# A minibinder against a Rhodobacterales META domain-containing protein

Target sequence: MKHLIFLALLAAAPMAQAQPAVDENAEFLLTEMDGAPYEGRSTMVFPAEGRVAGQGPCNRFMGRAEWGEDGAASFGPLASTMMACPDLDREKALLHALGEVTRIEMTDDGFVLTTAAGDALRYSRESAD

Starting binder, 63 residues: NRERVKRKIKRLMRRASPAAAPFLQELYDLFEEGPDDDDSPAVRFIYDFLEGVGDDGDFVVYQ

In silico complex, binder last:
């Protein structure tokens, strides 16, 4: 019997699930922040390798996204437009939290980002249309 | 249309803070090295971002 054969098959289920796919049509909606429903529309997309873009309640932002092994993640630097709207304070908190992200966990319909302080941001994929 | 974007990036670079300069250089490099395809996702997001920045070039960089 060859126990090593089974181990090789398990190794074929790789870390490909450790990061969002590069796909311009895969828009992710922020649904929860710090354990509470996120009110308003905030989105994220990954249009190219190493790149992230999105929209907060007031502003568009873009920058780098770096993925390490075993669920390590970082965003930054992120650039944002400077439009004012009623949700600007909440948007600033979101963009600050994104800069503090250290972890990503993929879920069935999106991903969860976790900051060094333990704060969480949940994103769910929105239907394309 | 790409030349207009490059010119805008260069204008913004003339006024860039130390925090903004690396970001603007990366945008410029993306247009120089990337596909010449206005429909690509990266190009479209850059267009949308620069449209929101306006003629005054107002943006902020979060470290």
């Amino acid at each position: 019997m060859k126990h090593l054969i089974f181990l090789a098959l398990l190794a074929a289920a790789p870390m490909a699930q450790a990061q969002p796919a590069v796909d311009e049509n895969a828009e992710f909606l922020l649904t929860e922040m710090d354990g509470a429903p996120y009110e308003g529309r905030s989105t994220m997309v990954f249009p190219a390798e190493g790149r992230v873009a999105g929209q907060g309640p007031c502003n568009r932002f873009m920058g780098r996204a770096e993925w390490g092994e075993d669920g390590a993640a970082s965003f930054g630097p992120l650039a944002s437009t400077m439009m004012a709207c009623p949700d600007l304070d909440r948007e600033k908190a979101l963009l600050h939290a994104l800069g503090e992200v250290t972890r990503i966990e993929m879920t069935d319909d999106g991903f969860v980002l976790t900051t060094a302080a333990g704060d969480a941001l949940r994103y769910s994929r929105e239907s394309a249309d | 249309n790409r030349e207009r974007v490059k010119r805008k990036i260069k204008r913004l670079m003339r006024r860039a803070s130390p925090a903004a300069a690396p970001f603007l250089q990366e945008l410029y490099d993306l247009f120089e090295e990337g596909p010449d395809d206005d429909d690509s996702p990266a190009v479209r997001f850059i267009y949308d971002f620069l449209e929101g920045v306006g003629d005054d070039g107002d943006f902020v960089v979060y470290q």

The site on this META domain-containing protein lay mostly across strands. Target V45, P47, A53, M62 and A79 offered nonpolar surface, bordered by R51, R60 and R64. The binder laid its second and third helices over this face, while its strand made backbone hydrogen bonds to target L78 and S80.

Every structure and binding outcome described here was computed rather than measured. Each candidate carried substitutions in the working design, meaning the best binder found up to that point.

## Helix 3 and the target's strands

The first candidate, F49Q, replaced a helix 3 phenylalanine that rested against target M62, A79, S80 and T81. As a result, predicted affinity was lost, and F49 stayed. The binder could no longer be placed reliably, which suggested that a flexible amide was a poor substitute for a broad ring at the centre of the interface.

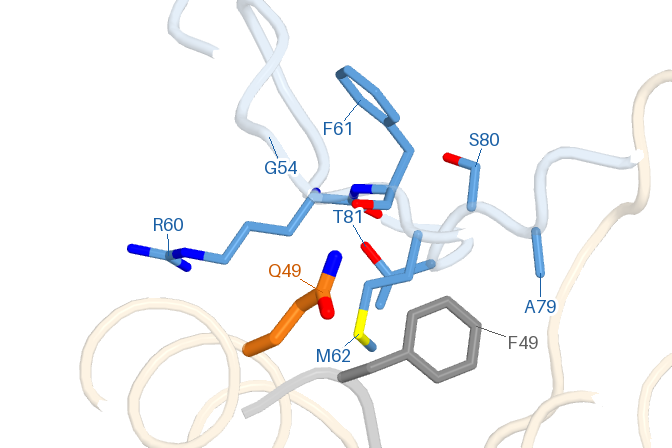
F49Q near target R60, M62, A79 and T81, with the old side chain gray, the new one orange and target residues blue. In every panel, a dashed line is a polar contact in that particular model; the text goes by what most predictions agree on, which may be fewer bonds.

Next came F23M, R44Q and D48L. On helix 2, F23 touched target M62 and A79; on helix 3, R44 and D48 formed salt bridges with target E24 and R60, respectively. The model suggested that affinity remained about where it was, and the starting design was retained. M23 shifted to target P77, L78 and A79, Q44 found no stable partner, and L48 still leaned on target R60. Either those bridges were worth little or the changes offset one another.

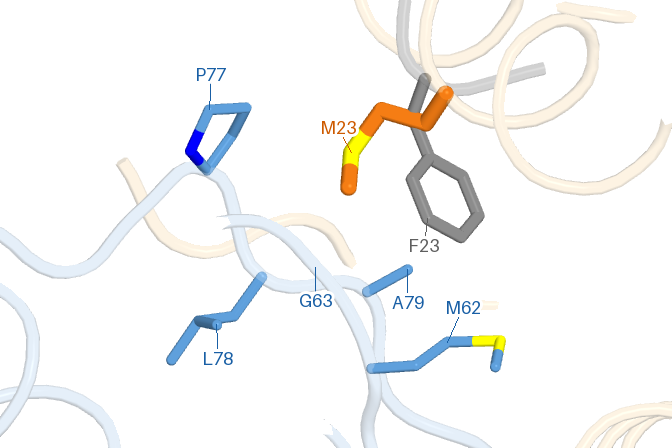
F23M beside target M62, P77, L78 and A79.

F45E put an acid where a helix 3 ring had covered target V45, P47 and A53. This variant was predicted to bind better and became the working design. The glutamate kept those contacts and added a salt bridge to target R60, which binder F49 now touched too. Pairing with the arginine plausibly outweighed the bridges lost from binder E26 to target R51 and from binder R44 to target E24.

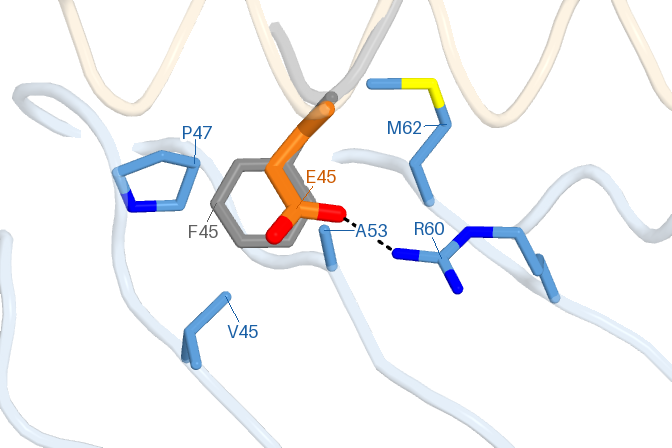
F45E among target V45, P47, A53 and R60.

## The binder's strand and the ends of helix 3

V53Q, F59N and Q63W came together. V53, on helix 3, grazed target T81, while loop residue F59 lay on target A79 and terminal Q63 brushed target P77. With these substitutions, the binder was expected to bind far less avidly, and none was kept. No dependable bound arrangement emerged, so the contacts could not say which was responsible.

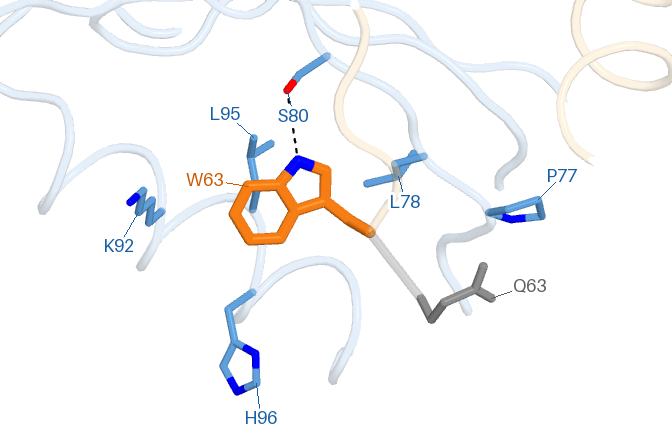
Q63W near target P77, L78, L95 and H96.

R44K and Y62F altered an arginine that now lacked a partner and a strand tyrosine that touched target S80 and L95, its backbone bonded to target L78. Predicted affinity was neither gained nor lost, and the working design stood. K44 remained unengaged, while F62 gave up target S80 but held the rest, so the hydroxyl seemed dispensable.

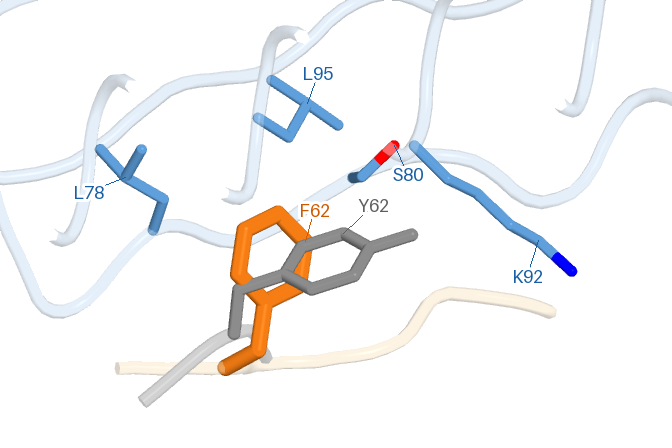
Y62F with target L78, S80, K92 and L95.

P41T and V61S replaced a helix 3 proline lying against target E24 and P47 and a strand valine on target A79. The model put affinity far lower than before, and the pair was dropped. T41 kept target P47 and hydrogen-bonded to the backbone of target E24, but S61 scarcely reached target L78 and A79. Losing proline's rigidity or valine's nonpolar bulk and strand preference could each have contributed.

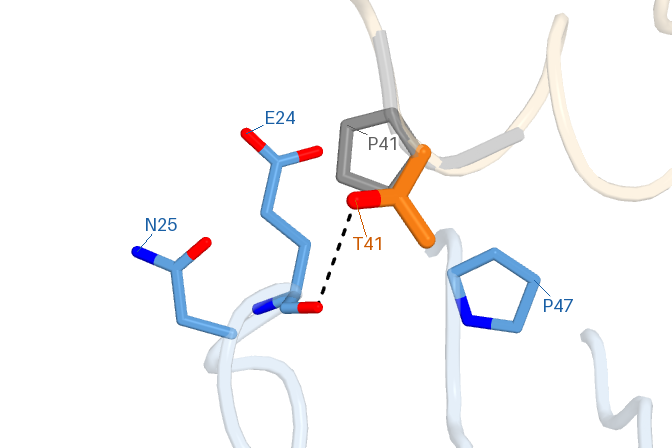
P41T beside target E24, N25 and P47.

D48L returned, this time with G52Q on the same helix. D48 had been paired with target R60, and G52 had hardly met target T81. The modelled interface bound better, and both substitutions were carried forward. L48 stayed against target R60, while Q52 reached across target R60, T81 and M83, hydrogen-bonding to the arginine's backbone and to the threonine. The bridge from binder E26 to target R51 also returned. Filling the space beside the glycine was an attractive explanation, although G52Q was never tested alone.

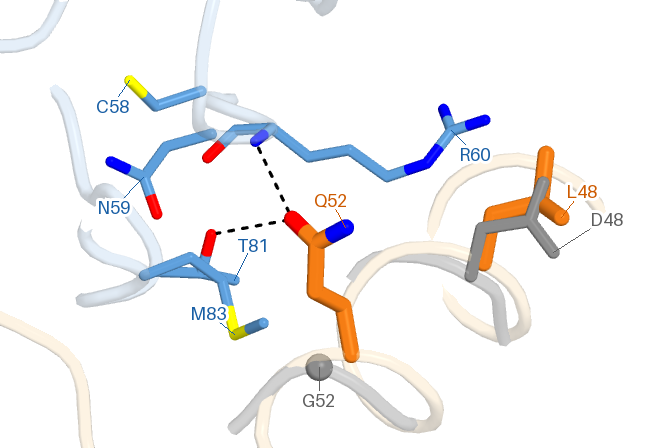
G52Q and D48L against target R60, T81 and M83.

## Around target P47 and R51

A42L enlarged a helix 3 alanine that touched target P47. With leucine there, the binder was expected to bind much as before, so alanine remained. L42 extended to target A48 and R51, but this added surface apparently bought little.

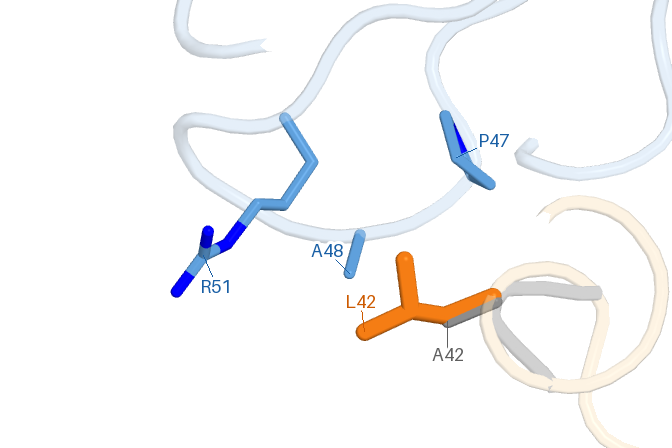
A42L near target P47, A48 and R51.

Another candidate combined L30H, E45V and Q63H. L30, on helix 2, had lain against target R51, E45 had spanned target V45, P47, A53 and R60, and Q63 had skimmed target G99. Computed affinity fell, and the set was discarded. Both histidines made only glancing contacts, and the new valine lost target V45 and the bridge to target R60. The loss could have arisen at binder position 45 or from thinner packing at position 30.

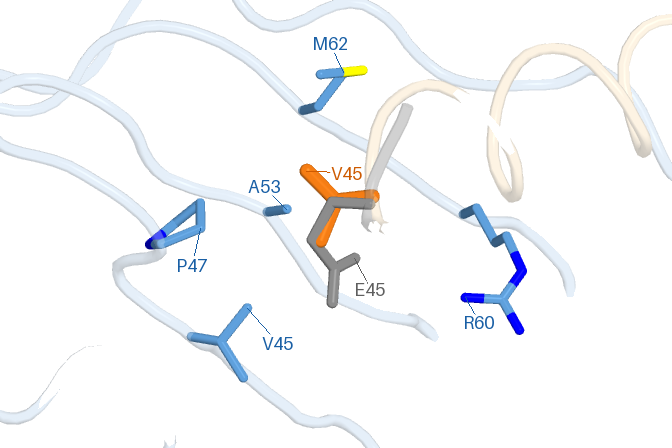
Binder E45V among target V45, P47, A53 and R60.

## Along the strand pairing and the neighbouring helices

Y47D, F59I and V61I changed a helix 3 tyrosine with no lasting target contact, a loop phenylalanine now only skirting target A79 through M82, and the valine on target A79. The model suggested higher affinity, and this became the working design. Both isoleucines settled on target A79, while D47 stayed free of the target. Binder I46 also met target M62 as binder L27 left it. Branched aliphatic side chains may have fitted better around the small alanine, though an indirect contribution from D47 could not be excluded.

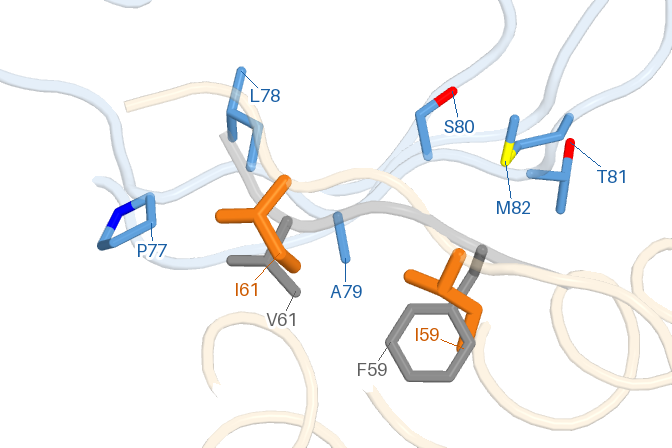
F59I and V61I along target P77 through M82.

P41N, E45Y and Q63F followed. P41 sat against target E24 and P47, and Q63 lightly touched target P77 and G99. E45 still covered target V45, P47 and A53, though its salt bridge was no longer evident. This variant was predicted to bind worse and was set aside. N41 hydrogen-bonded to target N25 and the backbone of target E24, Y45 covered the same patch as the glutamate, and F63 rested on target P77. These contacts did not explain the decline.

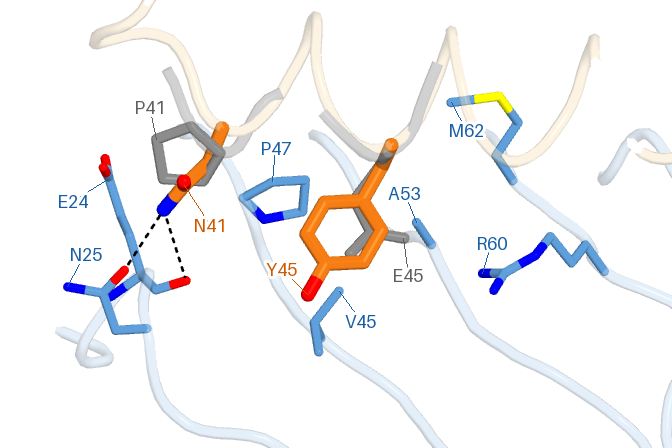
E45Y and P41N with target E24, N25, V45, P47 and A53.

V60T introduced a hydroxyl into a strand residue that touched target S80 and M82 and shared a backbone hydrogen bond with that serine. With threonine, the binder was expected to hold on about as well, and valine stayed. T60 preserved the backbone bond and the methionine contact, probably because its branched shape resembles valine's and also suits a strand.

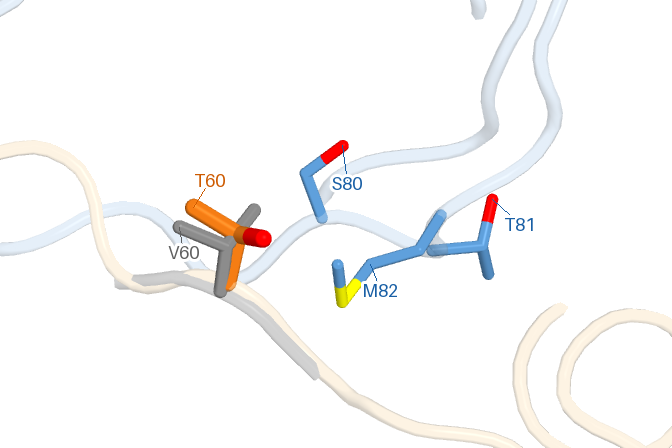
V60T beside target S80, T81 and M82.

E26L, R44L and Y62I touched both helices and the strand. E26 had bridged to target R51 and R64, R44 had by now hydrogen-bonded to target N25, and the Y62 ring had met target S80, K92 and L95. A great deal of predicted affinity was lost, and the working design was unchanged. Neither leucine could supply those polar interactions, and I62 retained only target L95 and its backbone bond to target L78. Lost charge pairing and the missing ring were both plausible causes.

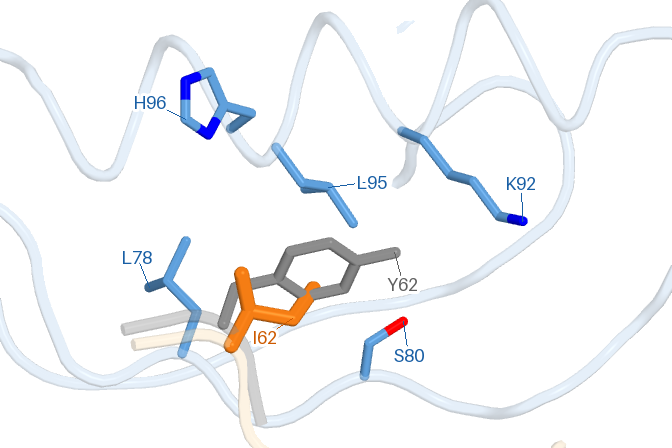
Y62I near target L78, S80, K92 and L95.

E26Q, I46V and I61V neutralized the same bridging glutamate and shortened the isoleucines on target M62 and A79, respectively. The model left affinity lower than before, so none was adopted. Q26 only grazed target R51 and R64, V61 loosened from target A79, and V46 still reached target M62. Once again a decline accompanied loss of the acid, but the smaller side chains might have mattered too.

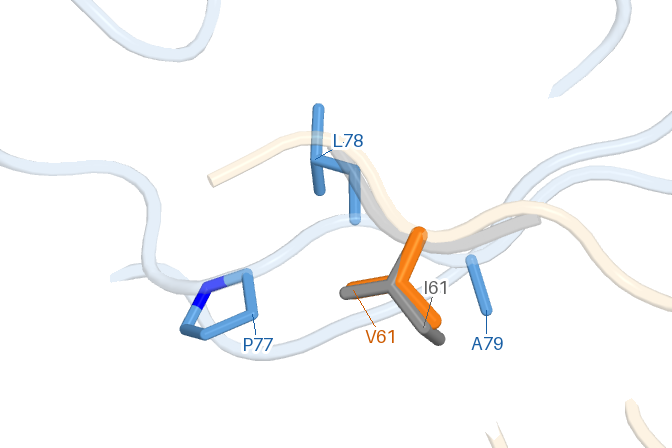
I61V beside target P77, L78 and A79.

## The helices over target P47, R51 and M62

P41D and E45F replaced the proline on target E24 and P47 and the glutamate on target V45, P47 and A53. The interface was computed to bind worse, and both were rejected. D41 kept only target P47, perhaps repelled by target E24, while F45 touched the same residues as the glutamate. The result agreed with the earlier preference for E45, without isolating it.

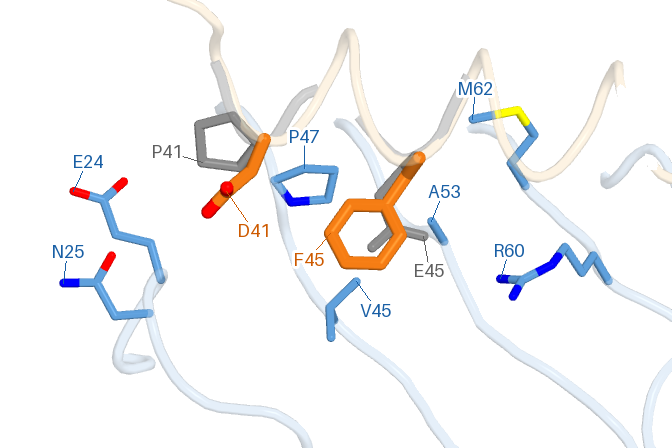
E45F and P41D near target E24, V45, P47 and A53.

A42L reappeared alongside L30I and D55E. At this stage L30 barely reached target R51, A42 only brushed target P47 and A48, and loop residue D55 had no consistent partner. With all three changed, the binder was predicted to bind more avidly and became the working design. L42 packed against target P47, A48 and R51, whereas I30 and E55 added no contacts. Since A42L alone had made little difference earlier, the gain may have depended on its companions or on the intervening substitutions.

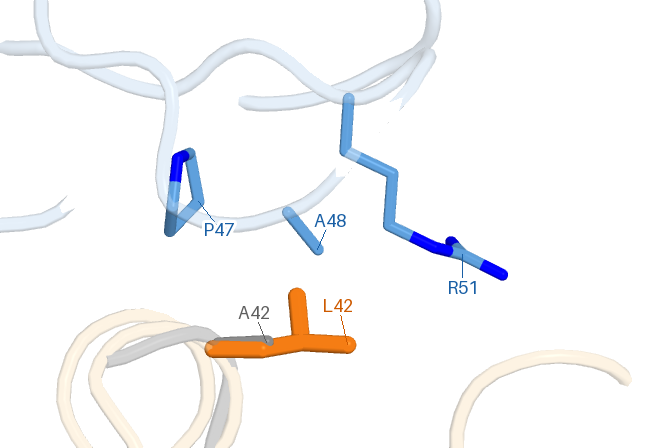
A42L against target P47, A48 and R51.

I30D and I46V changed the isoleucines grazing target R51 and resting on target M62, respectively. As a result, predicted affinity dropped sharply, and both isoleucines stayed. D30 formed a salt bridge with target R51 and V46 still touched target M62, so the contacts offered no explanation. Poorer packing or helix stability within the binder was one possibility.

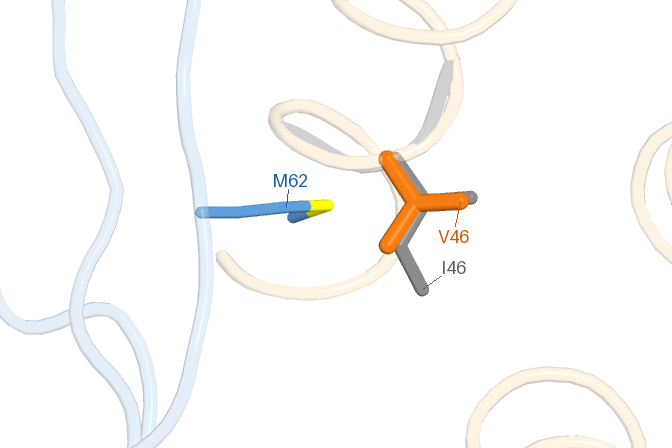
I46V beside target M62.

## What the target's surface favored

The best design carried L30I, A42L, F45E, Y47D, D48L, G52Q, D55E, F59I and V61I. It was predicted to bind far better than the starting binder, with a confidently modelled interface.

Final sequence: NRERVKRKIKRLMRRASPAAAPFLQELYDIFEEGPDDDDSPLVREIDLFLEQVGEDGDIVIYQ

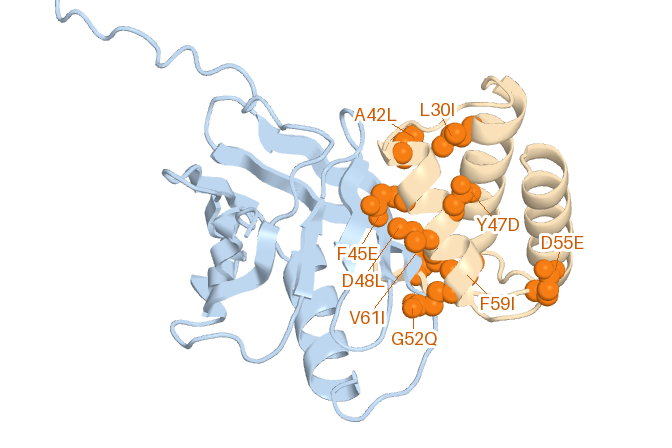
The final complex, with the target pale blue, the binder pale orange and side chains that differ from the start shown as orange spheres.

The predictions favored a nonpolar centre, with an aromatic ring at binder position 49 and binder F23, I46, I59 and I61 around target M62 and A79. Beside it, binder positions 60 and 62 paired with the target's backbone, accepting valine or threonine at 60 and tyrosine or phenylalanine at 62.

Around that centre, they favored glutamate over phenylalanine at binder position 45, the only gain traced to a single substitution. Evidence from combinations supported binder E26 facing target R51 and R64, Q52 hydrogen-bonding to target R60 and T81, L48 along target R60, and P41 and L42 near target P47.

They disfavored glutamine at binder position 49, along with combinations that removed E26 or P41, shrank residue 61, or made position 30 or 59 polar. An added hydrogen bond or salt bridge was no guarantee of better predicted binding.